The target is a TssQ family lipoprotein from Pseudomonas, associated with the type VI secretion system; the sequence shown may be just one domain of it.

Target sequence: MKTLHFLSTSLLIGLVALASGCGSHPDAPPAPPANDTQAHAESTFGEGLRLYEAGHYYLAEEQFLSPSLWAGDTQVQLKALKYLAFSYCVTERPIQCRFSFDRALQIDPTFHLGTAEASHPLWGPVFVSAARR

The binding site lies on the target's helices. It includes an acidic patch, E61 and E62, near Y58 and L59; the largely nonpolar side chains of L65, W70, Y88, I95 and F99; and the polar residues Q96, D102, R103 and Q106.

The starting binder is a 74-residue minibinder that meets the target with two helices, chiefly helix 1.

Starting binder sequence: DVEAEIEEVERQLKALKDFAKMYLEYMEDLLEDAEDDPEAQEEYQEQKEDVRAEMRRQRRRLERRLRRLRRAAA

Backbone model:
């Protein structure tokens, strides 16, 4: 889908007469919305991933559980659940680790770990157990 | 540093609450999807109660630690 064809530009015709007066240009080039919900969800995930990769697992968890991330699409939610499970398993919380994988599989039954991830000794067996159900 | 430890425990309590909310919403989705399957309904209700009990245990443990830290900071 070429989002640009609904381009914010064309689609605001009815609103606006507006603008501040007579200076509006209804077909001005589109600017990206500053407060795009999906962009905010992706930014929150990116911060969580940065924290996770730095070994700050509890700070990463806070980002991955953030409502702003969970307002995003399925793909960002699945990524967050994966790294949330990783964070839980490496911080001795295997129950939350398993439940994060359970939720990911409920959202997408084809969810899987990459080959290198699946061999990890802490979360690999937990994922295998979750996927068997 | 006691103050930094207090902030960390408060963060962990909030994260536990947020996780519990997410998981219970997932269990409600499972229960809705299984409305015609009494065996699955019973299984999911039991799982939901087991998770609630575990989350309460973890919360109580964190709350006890927070109280000790606050006394140490006073």
């Amino acid at each position: 889908m070429k989002t640009l064809h609904f381009l914010s530009t064309s689609l605001l015709i009815g609103l606006v007469a507006l603008a501040s007066g007579c200076g509006s240009h209804p077909d001005a080039p589109p600017a990206p919305p500053a407060n795009d919900t999906q962009a905010h969800a992706e930014s929150t995930f990116g911060e969580g991933l940065r924290l996770y990769e730095a070994g700050h697992y509890y700070l990463a968890e806070e980002q991955f559980l953030s409502p702003s991330l969970w307002a995003g699409d399925t793909q960002v939610q699945l990524k967050a659940l994966k790294y949330l499970a990783f964070s839980y398993c490496v911080t001795e919380r295997p129950i939350q680790c398993r439940f994060s994988f359970d939720r990911a599989l409920q959202i997408d039954p084809t969810f899987h770990l990459g080959t290198a991830e699946a061999s990890h000794p802490l979360w690999g067996p937990v994922f295998v157990s979750a996927a068997r159900r | 540093d006691v103050e930094a430890e207090i902030e960390e425990v408060e963060r962990q309590l909030k994260a536990l609450k947020d996780f519990a909310k997410m998981y219970l919403e997932y269990m409600e989705d499972l229960l809705e999807d299984a409305e015609d399957d009494p065996e699955a309904q019973e299984e999911y209700q039991e799982q939901k109660e087991d998770v609630r009990a575990e989350m309460r245990r973890q919360r109580r443990r964190l709350e006890r630690r927070l109280r000790r830290l606050r006394r140490a900071a006073a």

Every structure and every effect on binding described here is predicted by computation, not measured. Each design changes the running best, initially the starting binder, and is compared with it.

## Design 1: Y23L

What happens with Y23L, in the binder's first helix?

Result: The substitution is expected to reduce affinity. Y23 packs against the target's F99, a pairing of aromatic rings that the smaller leucine may be unable to replace. That explanation is tentative, because the variant cannot be placed reliably on the target. The starting binder remains the running best.

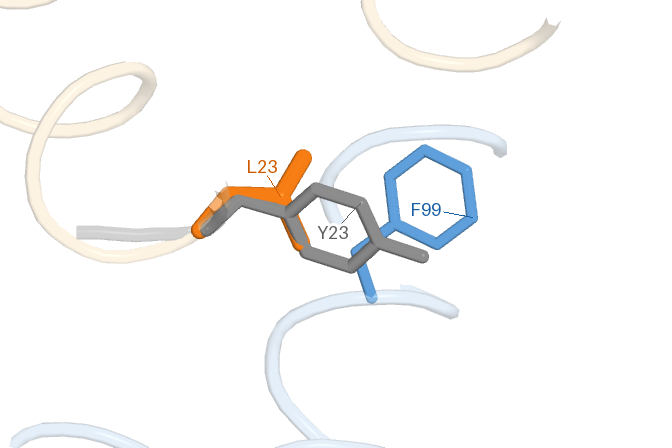
Y23L laid onto the earlier design's pose near target F99, with the old side chain in gray, the new one in orange and target residues in blue. Here and below, any dashes link polar atoms that lie close in one sampled model; some don't hold up in repeat predictions, and the text doesn't count them.

## Design 2: K14R

How does the binder fare with K14R, in helix 1?

Result: A large gain in affinity is expected. K14 has no lasting contact with the target, whereas R14 forms a salt bridge with target E62, already the partner of binder R11. Both side chains are positive, so arginine's longer reach and broad guanidinium group probably make the difference. Binder M22 loses its contact with target L65, but the design comes out ahead, and K14R is carried forward.

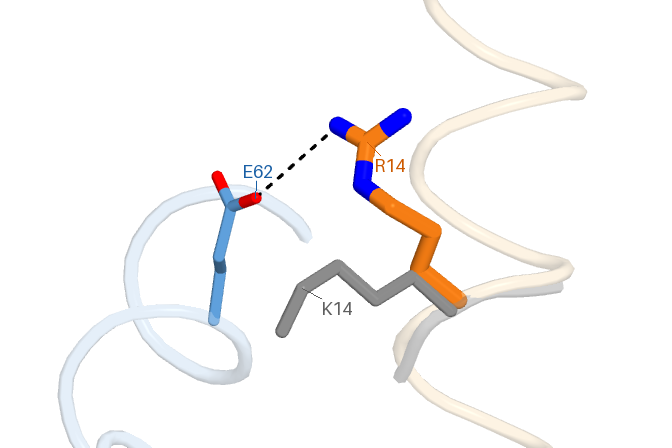
K14R shown with target E62.

## Design 3: Q12H

What does Q12H, in helix 1, do to binding?

Result: It is expected to reduce affinity sharply. Histidine lies against target Y58, just as glutamine does. Elsewhere, binder R11 stops packing against target E62, and binder M22 regains target L65. A rigid ring may fit beside Y58 less comfortably than a flexible amide, though the contacts do not establish this. Q12 stays.

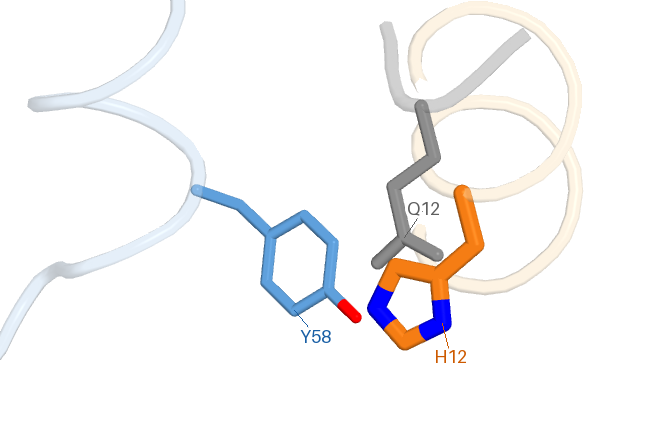
Q12H shown with target Y58.

## Design 4: A15K

What follows from A15K, also in helix 1?

Result: Affinity is expected to fall. A15 sits against target E61, and lysine makes a salt bridge with that residue, but the binder shifts its pose. Binder F19, E54 and Q58 pick up contacts with target I95, P94 and R93, respectively. Meanwhile, binder R11 no longer packs against target L59 and E62, and R14 loses its salt bridge with E62. Alanine's small size probably lets the helix sit where both arginines can work, so A15 is kept.

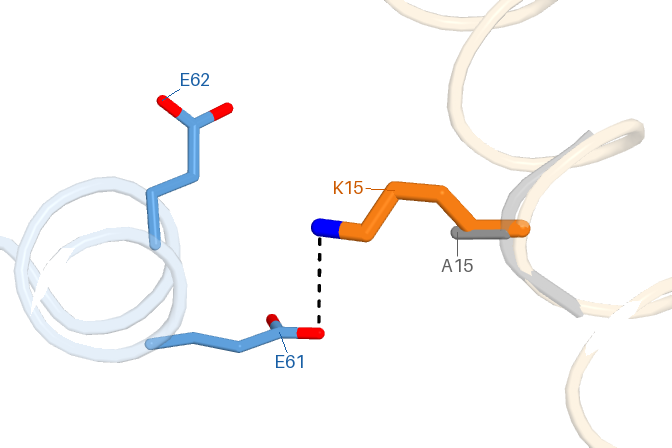
A15K shown with target E61 and E62, with the old binder laid onto the new pose.

## Design 5: D18E

How does D18E, in helix 1, compare with the running best?

Result: This substitution is expected to enhance affinity. The binder residue rests against target L65 both before and after, and its charge is unchanged. Glutamate's extra methylene may give the leucine more nonpolar surface to touch, and glutamate generally suits a helix better than aspartate. No new contact confirms either explanation. D18E joins K14R in the running best.

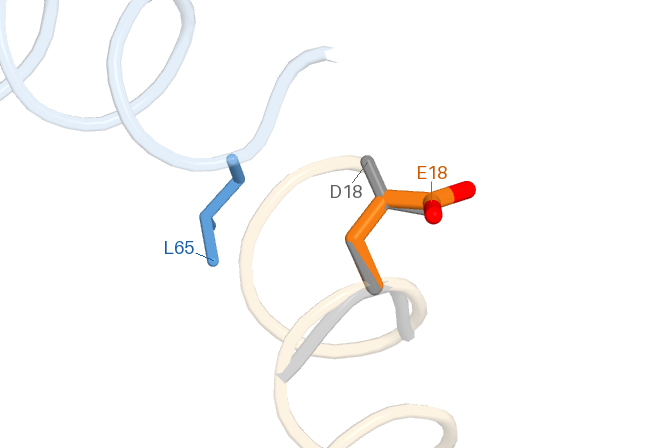
D18E shown with target L65.

## Design 6: M22F

What is the effect of M22F, in helix 1?

Result: The expected effect is a large loss of affinity. M22 packs against target W70 and F99. Phenylalanine keeps these partners and also reaches target L65, L81, L84 and R103. Further along the helix, however, binder R11 and R14 both lose their salt bridges with target E62, and A15 leaves target E61. The bulky ring seems to gain local packing at the expense of the helix's fit on the acidic patch. Methionine is retained.

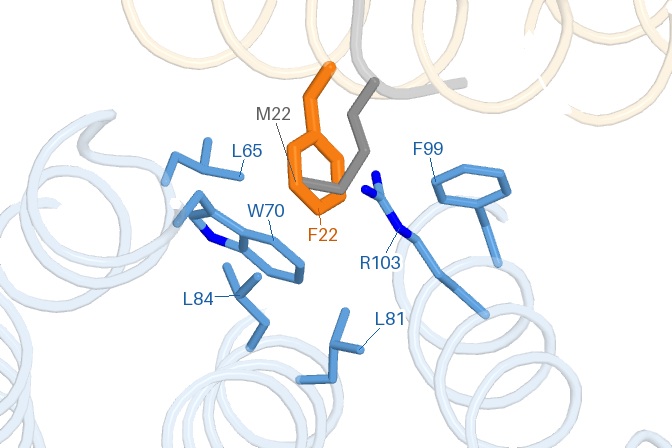
M22F shown with target L65, W70, L81, L84, F99 and R103.

## Design 7: Q12E

Where does Q12E, in helix 1, leave the binder?

Result: Affinity is expected to drop steeply. Glutamate has nearly the shape of glutamine and still touches target Y58, so the contacts do not explain the loss. It does trade a neutral amide for a negative charge near an acidic part of the target. Together with Q12H, this suggests that the position needs glutamine's particular combination of flexibility and neutral polarity. The running best is unchanged.

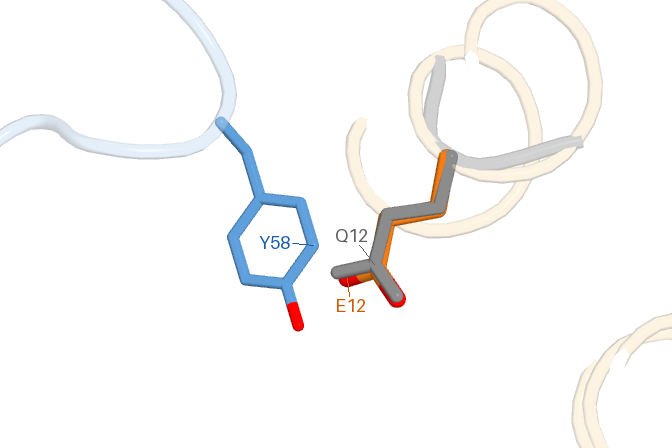
Q12E shown with target Y58.

## Design 8: R11D

What comes of R11D, in helix 1?

Result: The change is expected to reduce affinity greatly. R11 packs against target L59 and E62 and forms a salt bridge with the latter. Aspartate loses all of this and places a negative charge close to E62, probably turning attraction into repulsion. Binder M22 regains target L65, which does not make up for it. R11 stays.

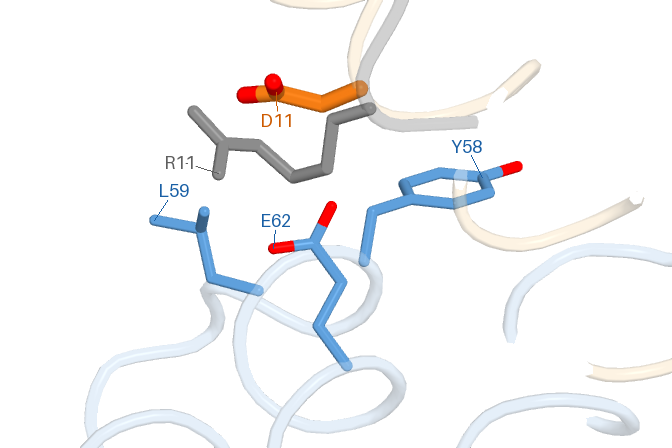
R11D shown with target Y58, L59 and E62.

## Design 9: L30Q

How does binding respond to L30Q, in helix 1?

Result: Affinity is expected to stay about the same. Leucine only grazes target Q106, and so does glutamine. The position appears to lie at the rim of the interface, where this swap from nonpolar to polar matters little. The substitution is not carried forward.

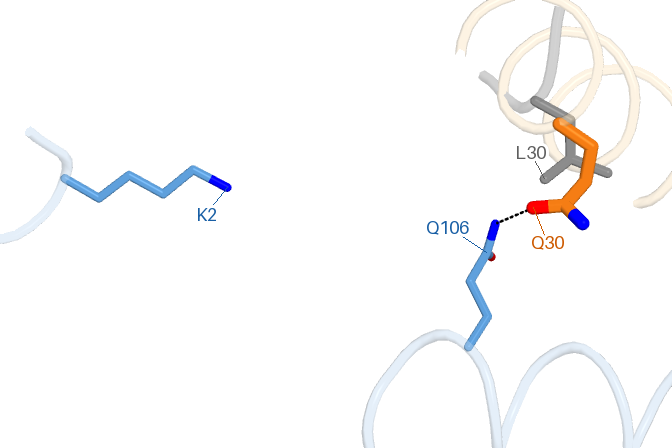
L30Q shown with target K2 and Q106.

## Design 10: Q12H

What does Q12H do now that the running best includes D18E?

Result: A large reduction in affinity is again expected. Histidine keeps the contact with target Y58, and this time no other contact changes. The disturbance of binder R11 in design 3 is therefore unlikely to be the whole explanation. Q12 is retained.

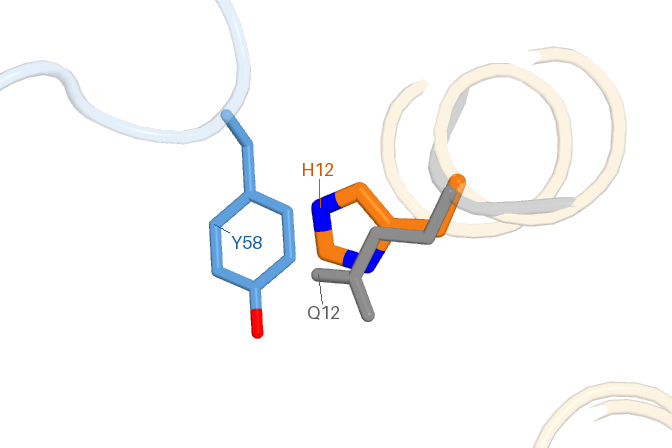
Q12H shown with target Y58.

## Design 11: R11M

How does R11M, in helix 1, fare?

Result: It is expected to reduce affinity by a wide margin. Methionine preserves the packing against target L59 and E62, but, being uncharged, cannot form the salt bridge with E62. This comes close to separating arginine's two roles, and it suggests that a long side chain is not enough without the positive charge. The running best keeps R11.

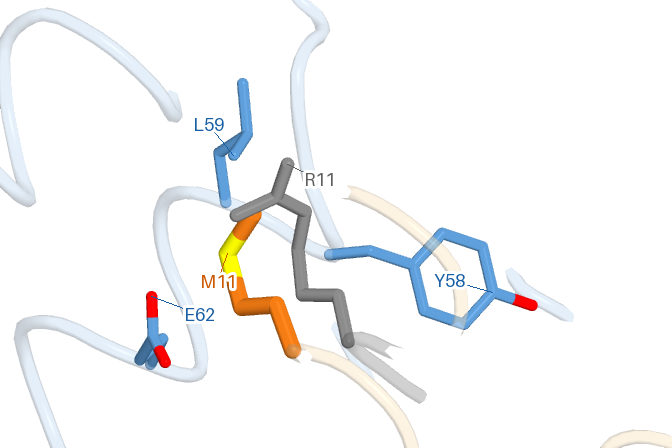
R11M shown with target Y58, L59 and E62.

## Design 12: D29E

What is the outcome of D29E, in helix 1?

Result: Little change in affinity is expected. In the running best, D29 merely brushes target K2. The longer glutamate makes a salt bridge with target R103 and a hydrogen bond to target Q106. These new contacts bring no clear benefit, perhaps because polar groups at the edge of an interface interact about as well with water. D29 remains.

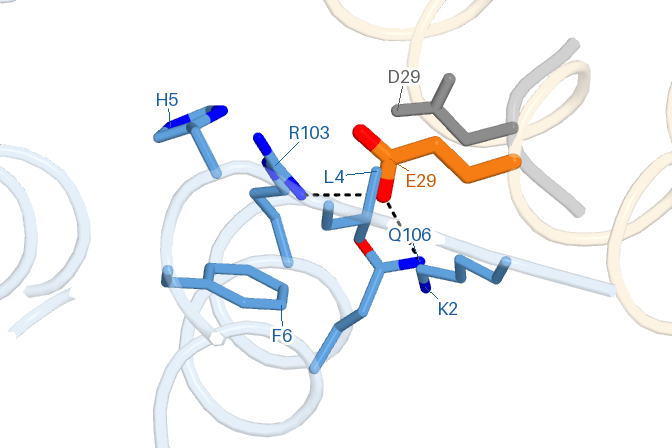
D29E shown with target K2, R103, Q106 and other nearby residues.

## Design 13: Y26L

What happens to binding with Y26L, in helix 1?

Result: Affinity is expected to decline substantially. Y26 packs against target F99, R103 and Q106. Leucine instead touches target W70 and R103, with a backbone hydrogen bond to R103, and the pose shifts. Binder M22 loses target F99, while binder V51 moves against it. Tyrosine's broad ring and polar tip probably suit this mixed surface and help keep the helix in position. Y26 is kept.

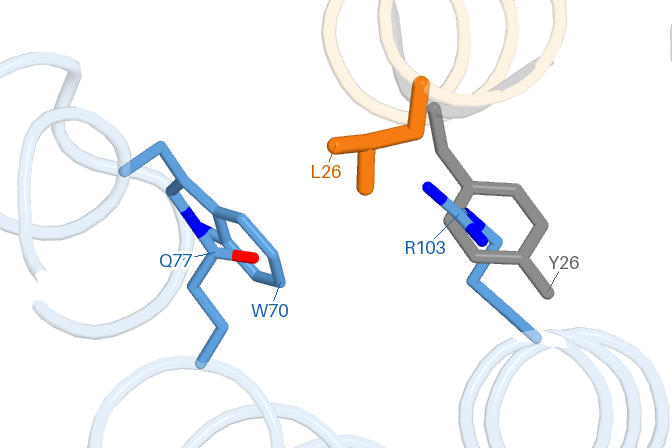
Y26L shown with target W70, Q77 and R103, with the old binder laid onto the new pose.

## Design 14: R11W

What does R11W, in helix 1, bring?

Result: A steep loss of affinity is expected. Tryptophan lies against target E61 and E62, giving up arginine's salt bridge and its contact with target L59. The pose shifts: binder R14 loses its bridge to E62, A15 leaves E61, and F19 trades target Y88 for I95. Like aspartate and methionine, tryptophan lacks the positive charge this position seems to need, and its bulk may add to the disruption. R11 stays.

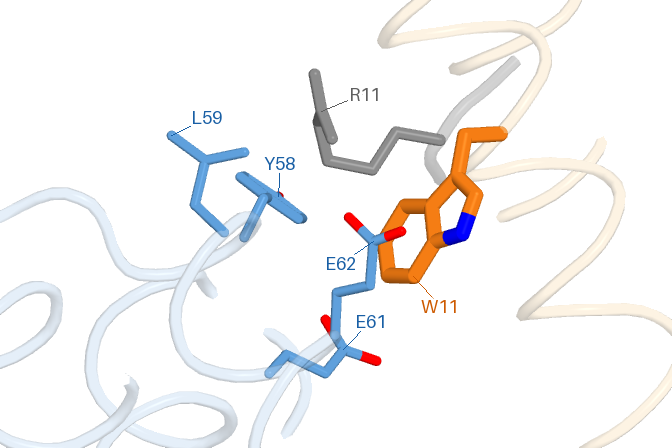
R11W shown with target Y58, L59, E61 and E62.

## Design 15: R52M

How does the binder do with R52M, in helix 2?

Result: The substitution is expected to enhance affinity. Neither arginine nor methionine has a persistent contact with the target here, so the interface offers no direct explanation. Removing a positive charge from an arginine-rich helix might steady the binder, but that is conjecture. R52M joins K14R and D18E in the running best.

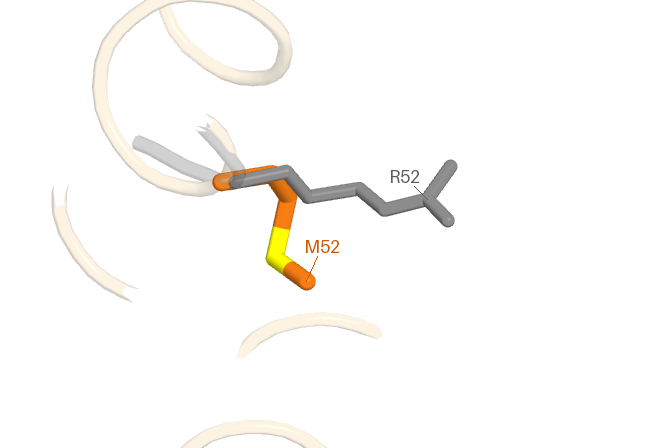
R52M, with no target residue close enough to be drawn.

## Design 16: M22F

What does M22F do with R52M in place?

Result: Once more, it is expected to reduce affinity strongly. Phenylalanine adds target L65, L81 and R103 to methionine's partners, W70 and F99. Binder R11 and A15 gain contacts with target Y58, but R11 comes away from target E62 and both R11 and R14 lose their salt bridges to it. The repeated pattern supports the inference that a ring here is hard to reconcile with those charge pairs. M22 remains.

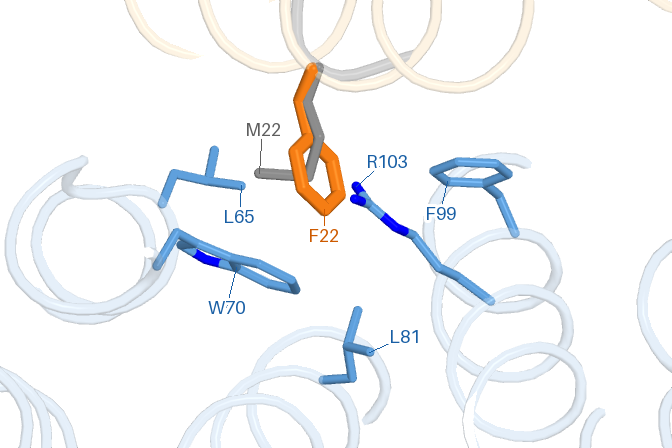
M22F shown with target L65, W70, L81, F99 and R103, with the old binder laid onto the new pose.

## Design 17: Q12H

How does Q12H fare on the running best that carries R52M?

Result: Affinity is expected to fall, though less steeply than in designs 3 and 10. Histidine again replaces glutamine against target Y58, and the contacts give no reason for the loss. The direction is the same on each background, and Q12 stays.

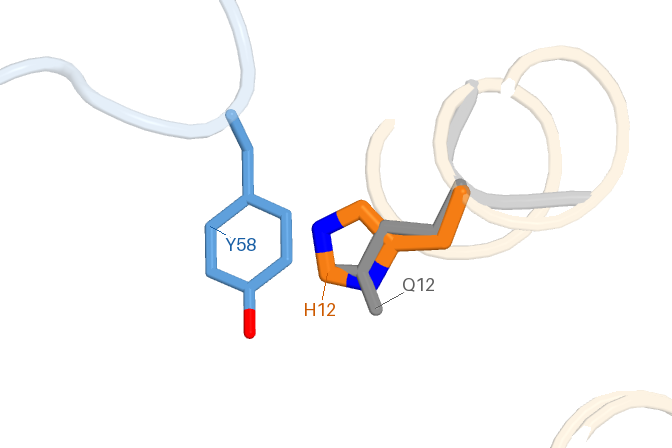
Q12H shown with target Y58.

## The overall best

Design 15, carrying K14R, D18E and R52M, is the overall best. It is expected to bind far more tightly than the starting binder, and its interface is predicted with confidence.

Final binder sequence: DVEAEIEEVERQLRALKEFAKMYLEYMEDLLEDAEDDPEAQEEYQEQKEDVMAEMRRQRRRLERRLRRLRRAAA

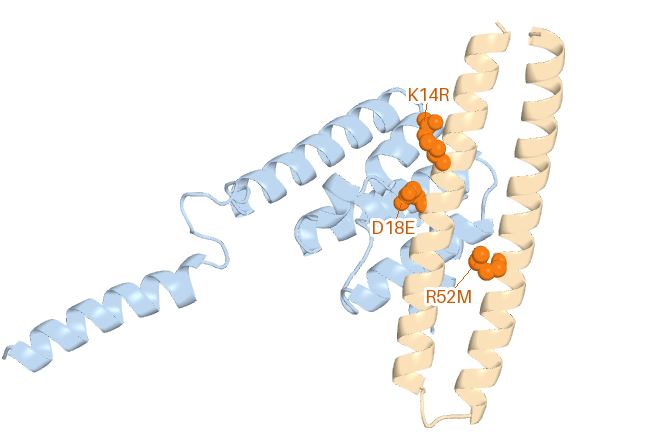
The whole final complex, with the target in pale blue, the binder in pale orange and the side chains that differ from the start as orange spheres.

## What this target wants

At the acidic patch, the predictions favor arginines at binder positions 11 and 14, both paired with target E62. Nearby, they favor glutamine at 12 against target Y58, a small alanine at 15 against E61, and glutamate over aspartate at 18 against L65.

Around target F99, they favor a flexible methionine at binder position 22 and tyrosines at 26 and, less certainly, 23. Binder F19 also packs here, against target Y88, Q96 and F99. From helix 2, V51 and E54 touch target I95, while M55 and Q58 engage target Q96; these and F19 are not varied, so their preferences are unknown. Methionine is favored over arginine at binder position 52, with no steady target contact, and the changes tried at 29 and 30 make little difference.

The predictions argue against removing the positive charge at binder position 11, putting histidine or glutamate at 12, or replacing either tyrosine with leucine. They also disfavor lysine at 15 and phenylalanine at 22, whose added contacts come at the cost of salt bridges to target E62.